# Nanobody substitutions against a Rhodospirillaceae HPt domain-containing protein

The binder, a nanobody, covered a mostly helical surface of an HPt domain-containing protein from a Rhodospirillaceae bacterium, where nonpolar side chains lay among acidic ones. All structures and outcomes here came from computation, and none was measured at the bench.

Target sequence: MWSSGRLEMDKITMANDPQDLSQKLAHLQAKYIAQFESRFDNITAALELLQGQNSLEDKAEGLKTLEYLTHKLAGSGATYGFPEITLAAKKIERACLQIKKTGQTLSTKDYDQLVLLVQDLAEAKPEN

Starting nanobody: QVQLQESGGGLEQAGDSLRLSCAASGLTLSRSVMGWFRQAPGKEREFVAYIIFFINSTYYTNSVKGRFTISRDNAKNTVYLQMNSLKPEDTAVYYCARIRNLRLVNSGDGADYWGQGTQVTVSS

Numbering is sequential along each chain rather than by an antibody scheme, and residues are the binder's unless marked as the target's. Each mutant was built from and compared with the working design, the best up to that point.

## p.Ile55Asp, p.Ile99Val, p.Asn101Phe

These substitutions ranked worse than the start, and the mutant could not be placed reliably. Ile55 in CDR2 had rested against target Thr44, Leu47 and Glu48, where aspartate would plausibly suit neither the leucine nor the negative charge. In CDR3, Ile99 had made a backbone hydrogen bond to target Gln119, and Asn101 had grazed target Leu116.

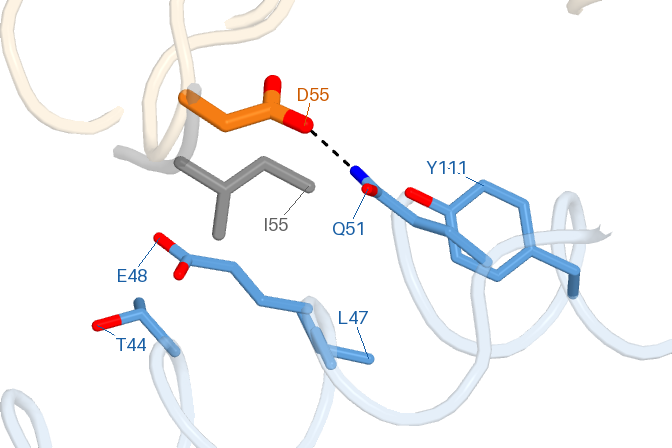
Close-up of p.Ile55Asp by target Thr44, Leu47 and Glu48, with the old side chain gray, the new one orange and target residues blue. The close-ups each come from a single predicted structure, whose polar contacts are dashed; some don't hold up in repeat predictions, and the text doesn't count them.

## p.Arg31His, p.Leu102Tyr, p.Arg103Asn

This combination brought a predicted gain and became the working design. Arg31 in CDR1 had touched target Ala122 near the like charge of target Lys125. Histidine kept Ala122, reached target Phe40 and hydrogen-bonded to target Glu37, perhaps also easing repulsion.

In CDR3, Tyr102 retained target Asp112 and Leu116 but not Val115. Asn103 gave up the salt bridge to target Asp112, and Thr28 lost its hydrogen bond to target Glu127. No substitution could be credited alone.

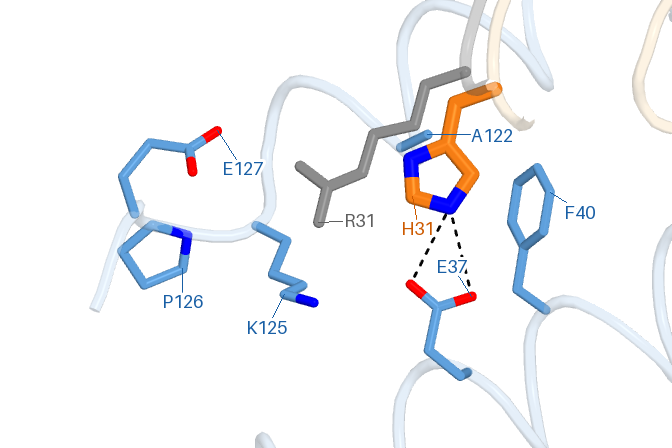
Position 31 in p.Arg31His, with target Glu37, Phe40, Ala122 and Lys125.

## p.Ser32Lys, p.Ser57Ala, p.Arg98Ser

A large predicted loss followed, with no dependable pose. Ser32 and Ser57 had only brushed target Gln119 and Gln51, respectively. Arg98 had formed a salt bridge with target Glu123, so removing its charge was a plausible cause, as was crowding by the longer Lys32.

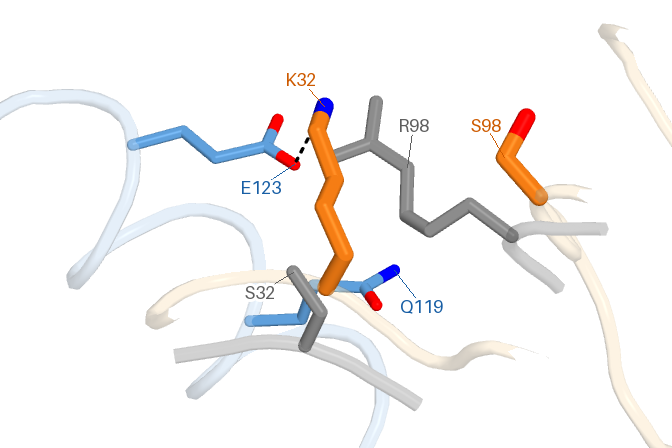
The p.Ser32Lys and p.Arg98Ser sites beside target Gln119 and Glu123.

## p.Ile55Leu, p.Ala111Ser

The pair ranked better and was carried forward. Leu55 met target Thr44, Leu47 and Glu48 just as isoleucine had, position 111 made no lasting contact either way, and Arg98 newly leaned on target Gln119. Leucine branches farther from the backbone and may have fitted more comfortably, but the contacts did not explain the gain.

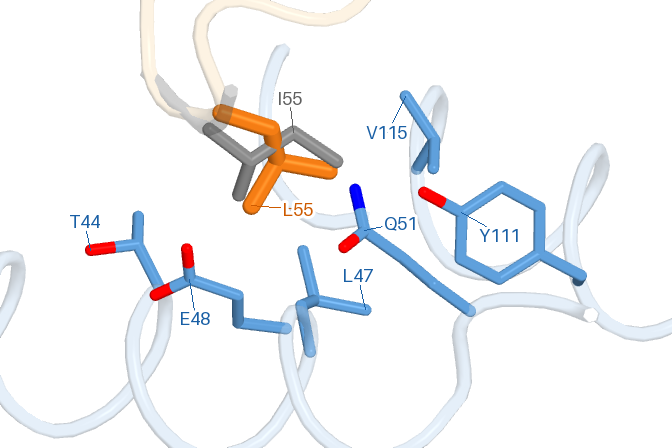
A view of p.Ile55Leu with target Thr44, Leu47 and Glu48.

## p.Val33Asn, p.Phe54Asn

With two asparagines, the mutant ranked far worse and its placement was uncertain. Phe54 in CDR2 had nestled among target Phe40, Thr44, Leu47, Val115, Val118 and Gln119, a largely nonpolar patch that a small amide would probably cover poorly. Val33 had hydrogen-bonded to target Gln119 through its backbone.

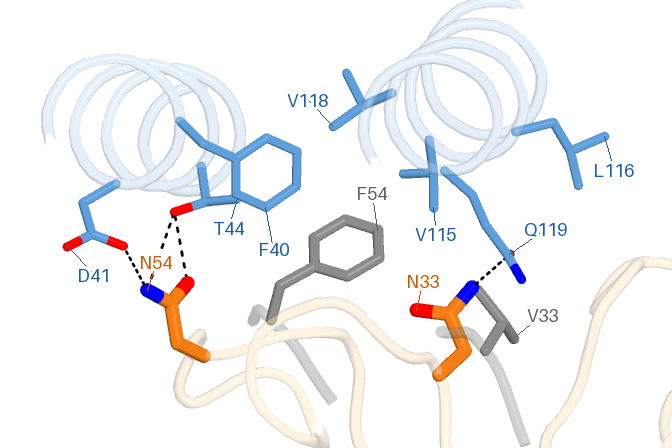
Substitutions p.Phe54Asn and p.Val33Asn near target Phe40, Val115, Val118 and Gln119.

## p.Ser32Tyr, p.Leu55Ile, p.Tyr102Leu

These changes produced a large predicted loss. Tyr32 lay against target Gln119 and Glu123, and Leu102 kept tyrosine's partners, target Asp112 and Leu116. However, Ile55 traded target Leu47 for Gln51, and Phe54 lost target Gln119. Poorer seating of CDR2 may have outweighed the new CDR1 contact.

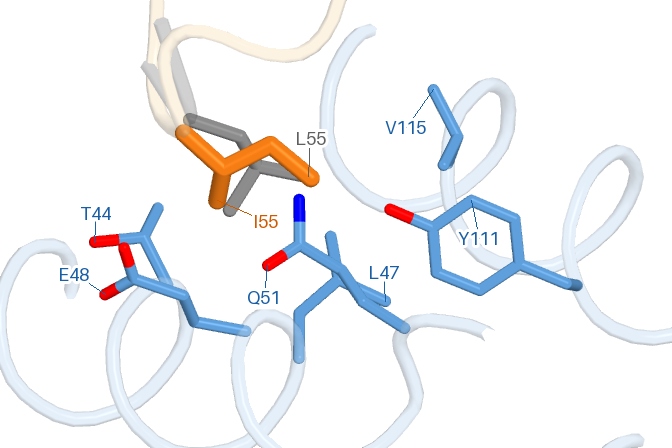
Detail of p.Leu55Ile with target Leu47, Glu48 and Gln51.

## p.His31Phe, p.Ser32Tyr, p.Leu55Ile

This set ranked far worse, yielding no trustworthy complex. Phenylalanine could not reproduce the hydrogen bond from the His31 side chain to target Glu37. The other two substitutions were shared with the previous mutant, so the cause remained open.

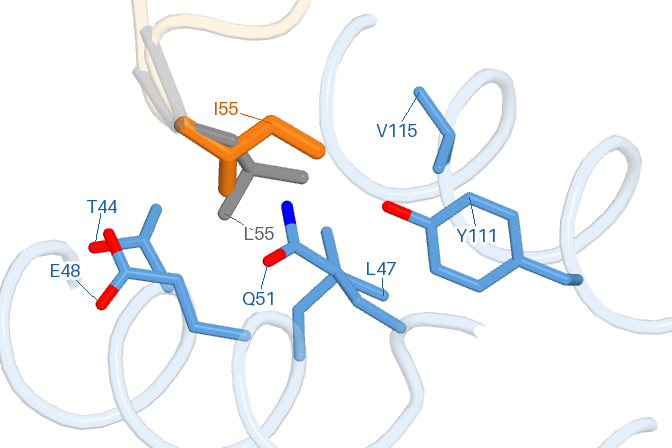
The p.Leu55Ile site among target Thr44, Leu47 and Glu48.

## p.Phe54Ile, p.Tyr102Ile

Two isoleucines gave a large predicted loss and no reliable pose. They replaced rings lying on the target's Phe40 patch and its Asp112 and Leu116, respectively. Nonpolar character alone seemed insufficient at one or both positions.

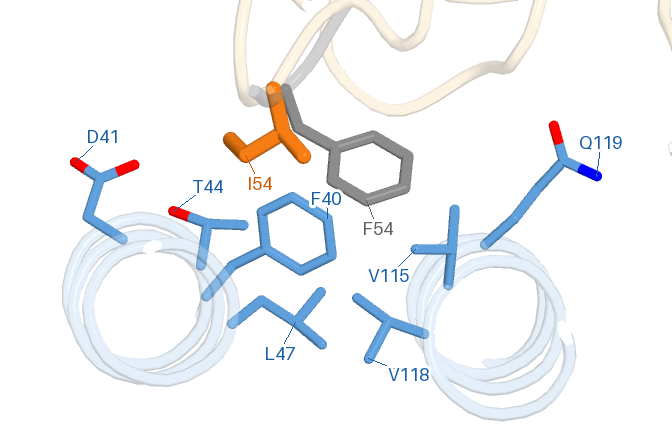
The p.Phe54Ile variant laid onto the earlier design's pose, with target Phe40, Leu47 and Val118.

## p.Phe54Leu, p.Leu55Ile

The mutant ranked far worse and could not be positioned with confidence. Both side chains stayed hydrophobic, but leucine probably lacked the broad, flat face with which Phe54 had spanned target Phe40, Leu47 and Val118. The return to Ile55 may also have contributed.

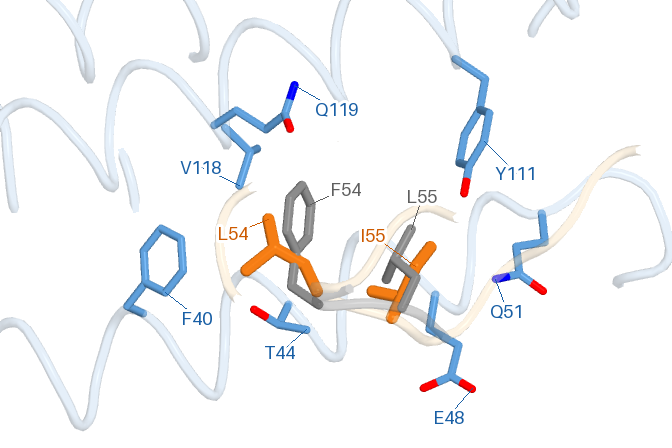
Neighbors p.Phe54Leu and p.Leu55Ile with target Phe40, Thr44 and Glu48.

## p.His31Thr, p.Tyr102Leu, p.Ser111Ala

Here the result was a predicted loss. Thr31 still touched target Phe40 and Ala122 but made no hydrogen bond to target Glu37, perhaps being too short. Positions 102 and 111 showed no change in partners. Val33 gained target Leu116, while Phe54 lost target Phe40 and Arg98 lost target Gln119.

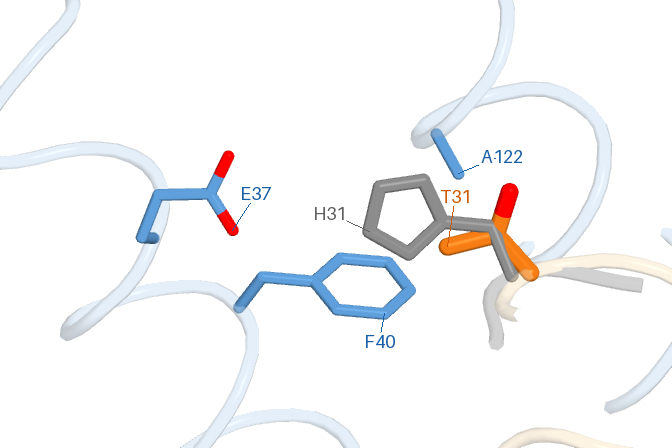
Close-up of p.His31Thr with target Glu37, Phe40 and Ala122.

## p.Ile99Asp, p.Arg100Asp

The aspartate pair ranked far worse, leaving the binding mode unresolved. Arg100 had formed salt bridges with target Asp120 and Glu123, and Ile99 a backbone hydrogen bond with target Gln119. Two negative charges facing this acidic stretch likely turned attraction into repulsion.

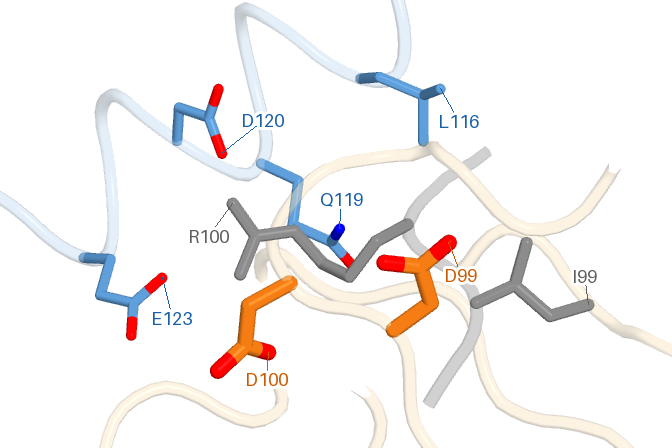
The variant with p.Arg100Asp and p.Ile99Asp laid onto the earlier design's pose, by target Gln119, Asp120 and Glu123.

## p.Val33Ile, p.Phe54Trp, p.Arg98Phe

Together these caused a large predicted loss. Trp54 kept all of phenylalanine's partners and added a hydrogen bond to target Gln119. His31 also bonded to that residue, and Tyr102 gained target Val115 and a hydrogen bond to target Asp112.

However, Ile33 lost the backbone bond to target Gln119, and Phe98 touched target Glu123 without a salt bridge. Ile52 left target Val115, and Leu55 left target Thr44 and Leu47, suggesting that the larger ring had displaced its neighbors.

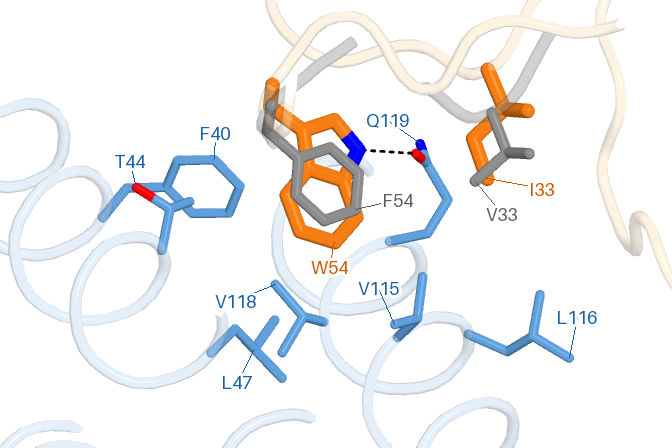
Substitutions p.Phe54Trp and p.Val33Ile with target Phe40, Leu47, Val115 and Gln119.

## p.Ser32Thr, p.Leu55Ile, p.Arg100Val

This mutant ranked worse. Thr32, like serine, only skimmed target Gln119. Ile55 retained just target Glu48, and Val100 exchanged the salt bridges to target Asp120 and Glu123 for glancing contact with target Leu116 and Gln119. Either change could have accounted for the drop.

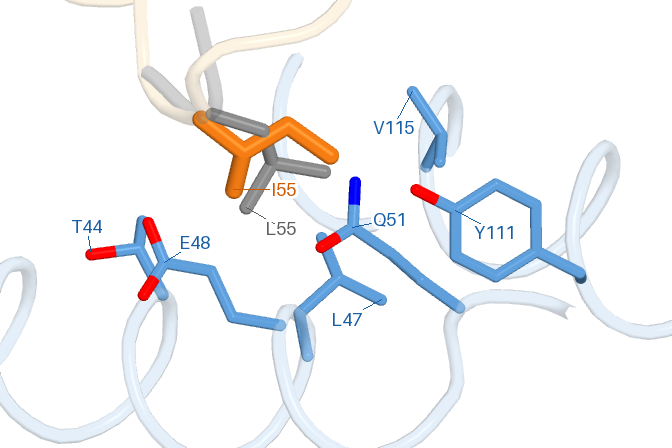
Position 55 in p.Leu55Ile, beside target Thr44, Leu47 and Glu48.

## p.Phe54Thr, p.Leu55Asn, p.Tyr113Asn

The predicted loss was large, and no convincing pose emerged. Small polar residues replaced both CDR2 side chains covering target Leu47 and its surroundings, probably removing much of the buried nonpolar surface. Tyr113 in CDR3 had only grazed target Glu123.

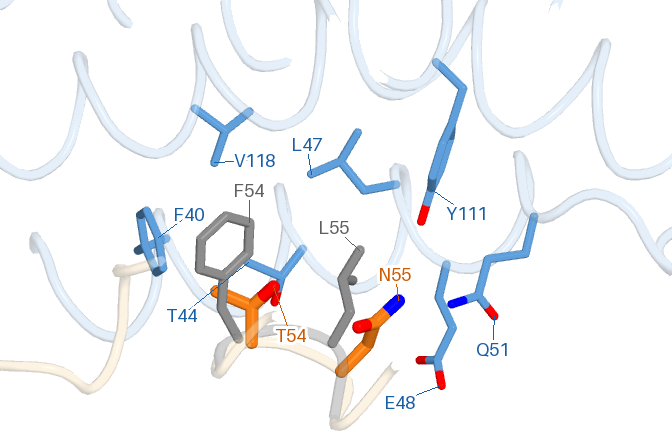
The variant with p.Phe54Thr and p.Leu55Asn laid onto the earlier design's pose, near target Phe40, Thr44 and Leu47.

## p.His31Ile, p.Leu55Tyr, p.Ile99Trp

These replacements ranked far worse, with no settled placement. Ile31 had no side-chain donor for target Glu37. Tyr55 and Trp99 may have been too bulky beside target Leu47 and Gln119, respectively.

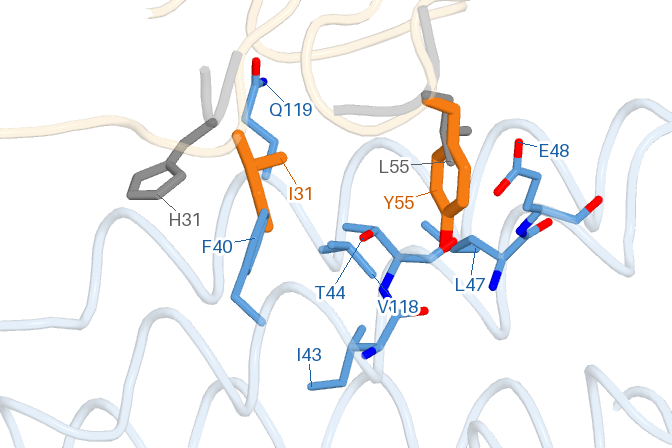
The variant with p.Leu55Tyr and p.His31Ile laid onto the earlier design's pose, with target Phe40, Leu47 and Glu48.

## p.Ser32Tyr, p.Asn106Asp, p.Gly108Leu

A predicted gain made this the new working design. Tyr32 rested on target Gln119, which serine had only brushed, while CDR3 positions 106 and 108 stayed without steady target contact. Leu55 exchanged target Thr44 for Val115, and Tyr102 hydrogen-bonded to target Asp112. Arg100 gained a backbone bond to target Gln119 but lost target Asp120, and Arg98 lost target Gln119.

Tyr32 had appeared earlier in two losing mutants, both carrying Ile55. Its value may therefore have depended on context, or the CDR3 changes may have helped indirectly.

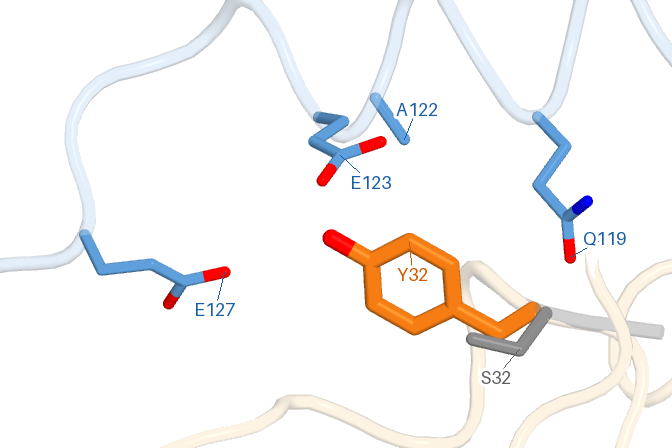
A view of p.Ser32Tyr with target Gln119, Ala122 and Glu123.

## p.His31Ser, p.Tyr102Leu, p.Asn103Arg

The mutant ranked far worse and had no reliable pose. In the working design, Tyr102 and Asn103 both hydrogen-bonded to target Asp112, and His31 to target Glu37. Leucine lacked the hydroxyl and serine probably lacked the reach, which restoring arginine apparently could not offset.

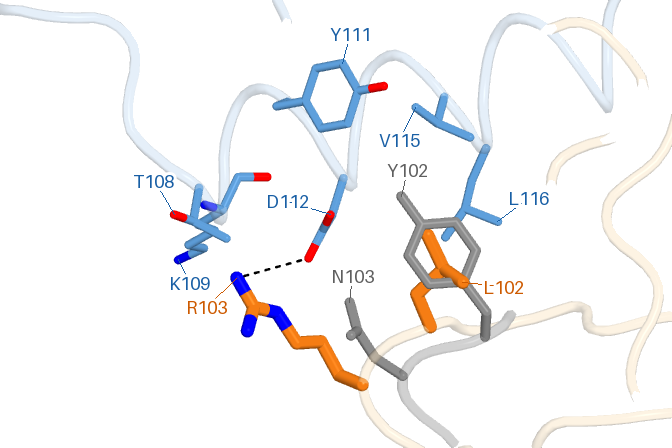
Detail of p.Tyr102Leu and p.Asn103Arg with target Asp112, Val115 and Leu116.

## The resulting design

The best design overall carried p.Arg31His, p.Ser32Tyr, p.Ile55Leu, p.Leu102Tyr, p.Arg103Asn, p.Asn106Asp, p.Gly108Leu and p.Ala111Ser. It ranked far better than the start, and its predicted interface was moderately confident.

Final nanobody: QVQLQESGGGLEQAGDSLRLSCAASGLTLSHYVMGWFRQAPGKEREFVAYIIFFLNSTYYTNSVKGRFTISRDNAKNTVYLQMNSLKPEDTAVYYCARIRNYNLVDSLDGSDYWGQGTQVTVSS

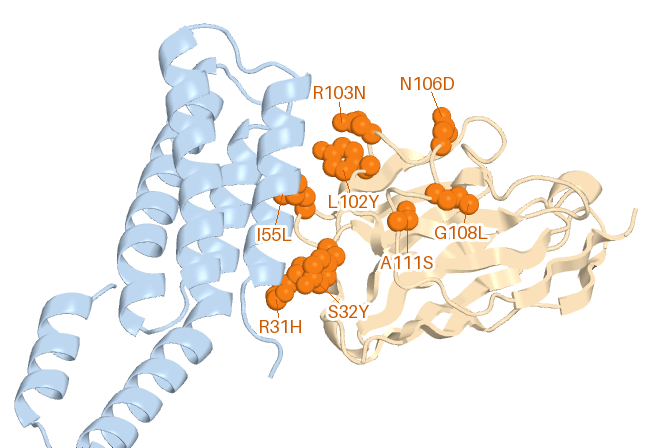
The whole final complex, with the target pale blue, the binder pale orange and side chains differing from the start as orange spheres.

## What the target wanted from a binder

Because substitutions came in groups, these preferences were inferences. The predictions favored a hydrophobic center, with Phe54 on target Phe40, Thr44, Leu47 and Val115, flanked by Ile52 and Leu55. Target Gln119 took backbone hydrogen bonds from Val33, Ile99 and Arg100, with the Tyr32 ring alongside.

At the acidic rim, they favored hydrogen bonds from His31 to target Glu37 and from Tyr102 and Asn103 to target Asp112, plus salt bridges from Arg98 and Arg100 to target Glu123.

They disfavored mutants that replaced Phe54 with anything tried, changed Leu55, removed either arginine, gave up His31 or Tyr102, or put aspartate at 55, 99 or 100.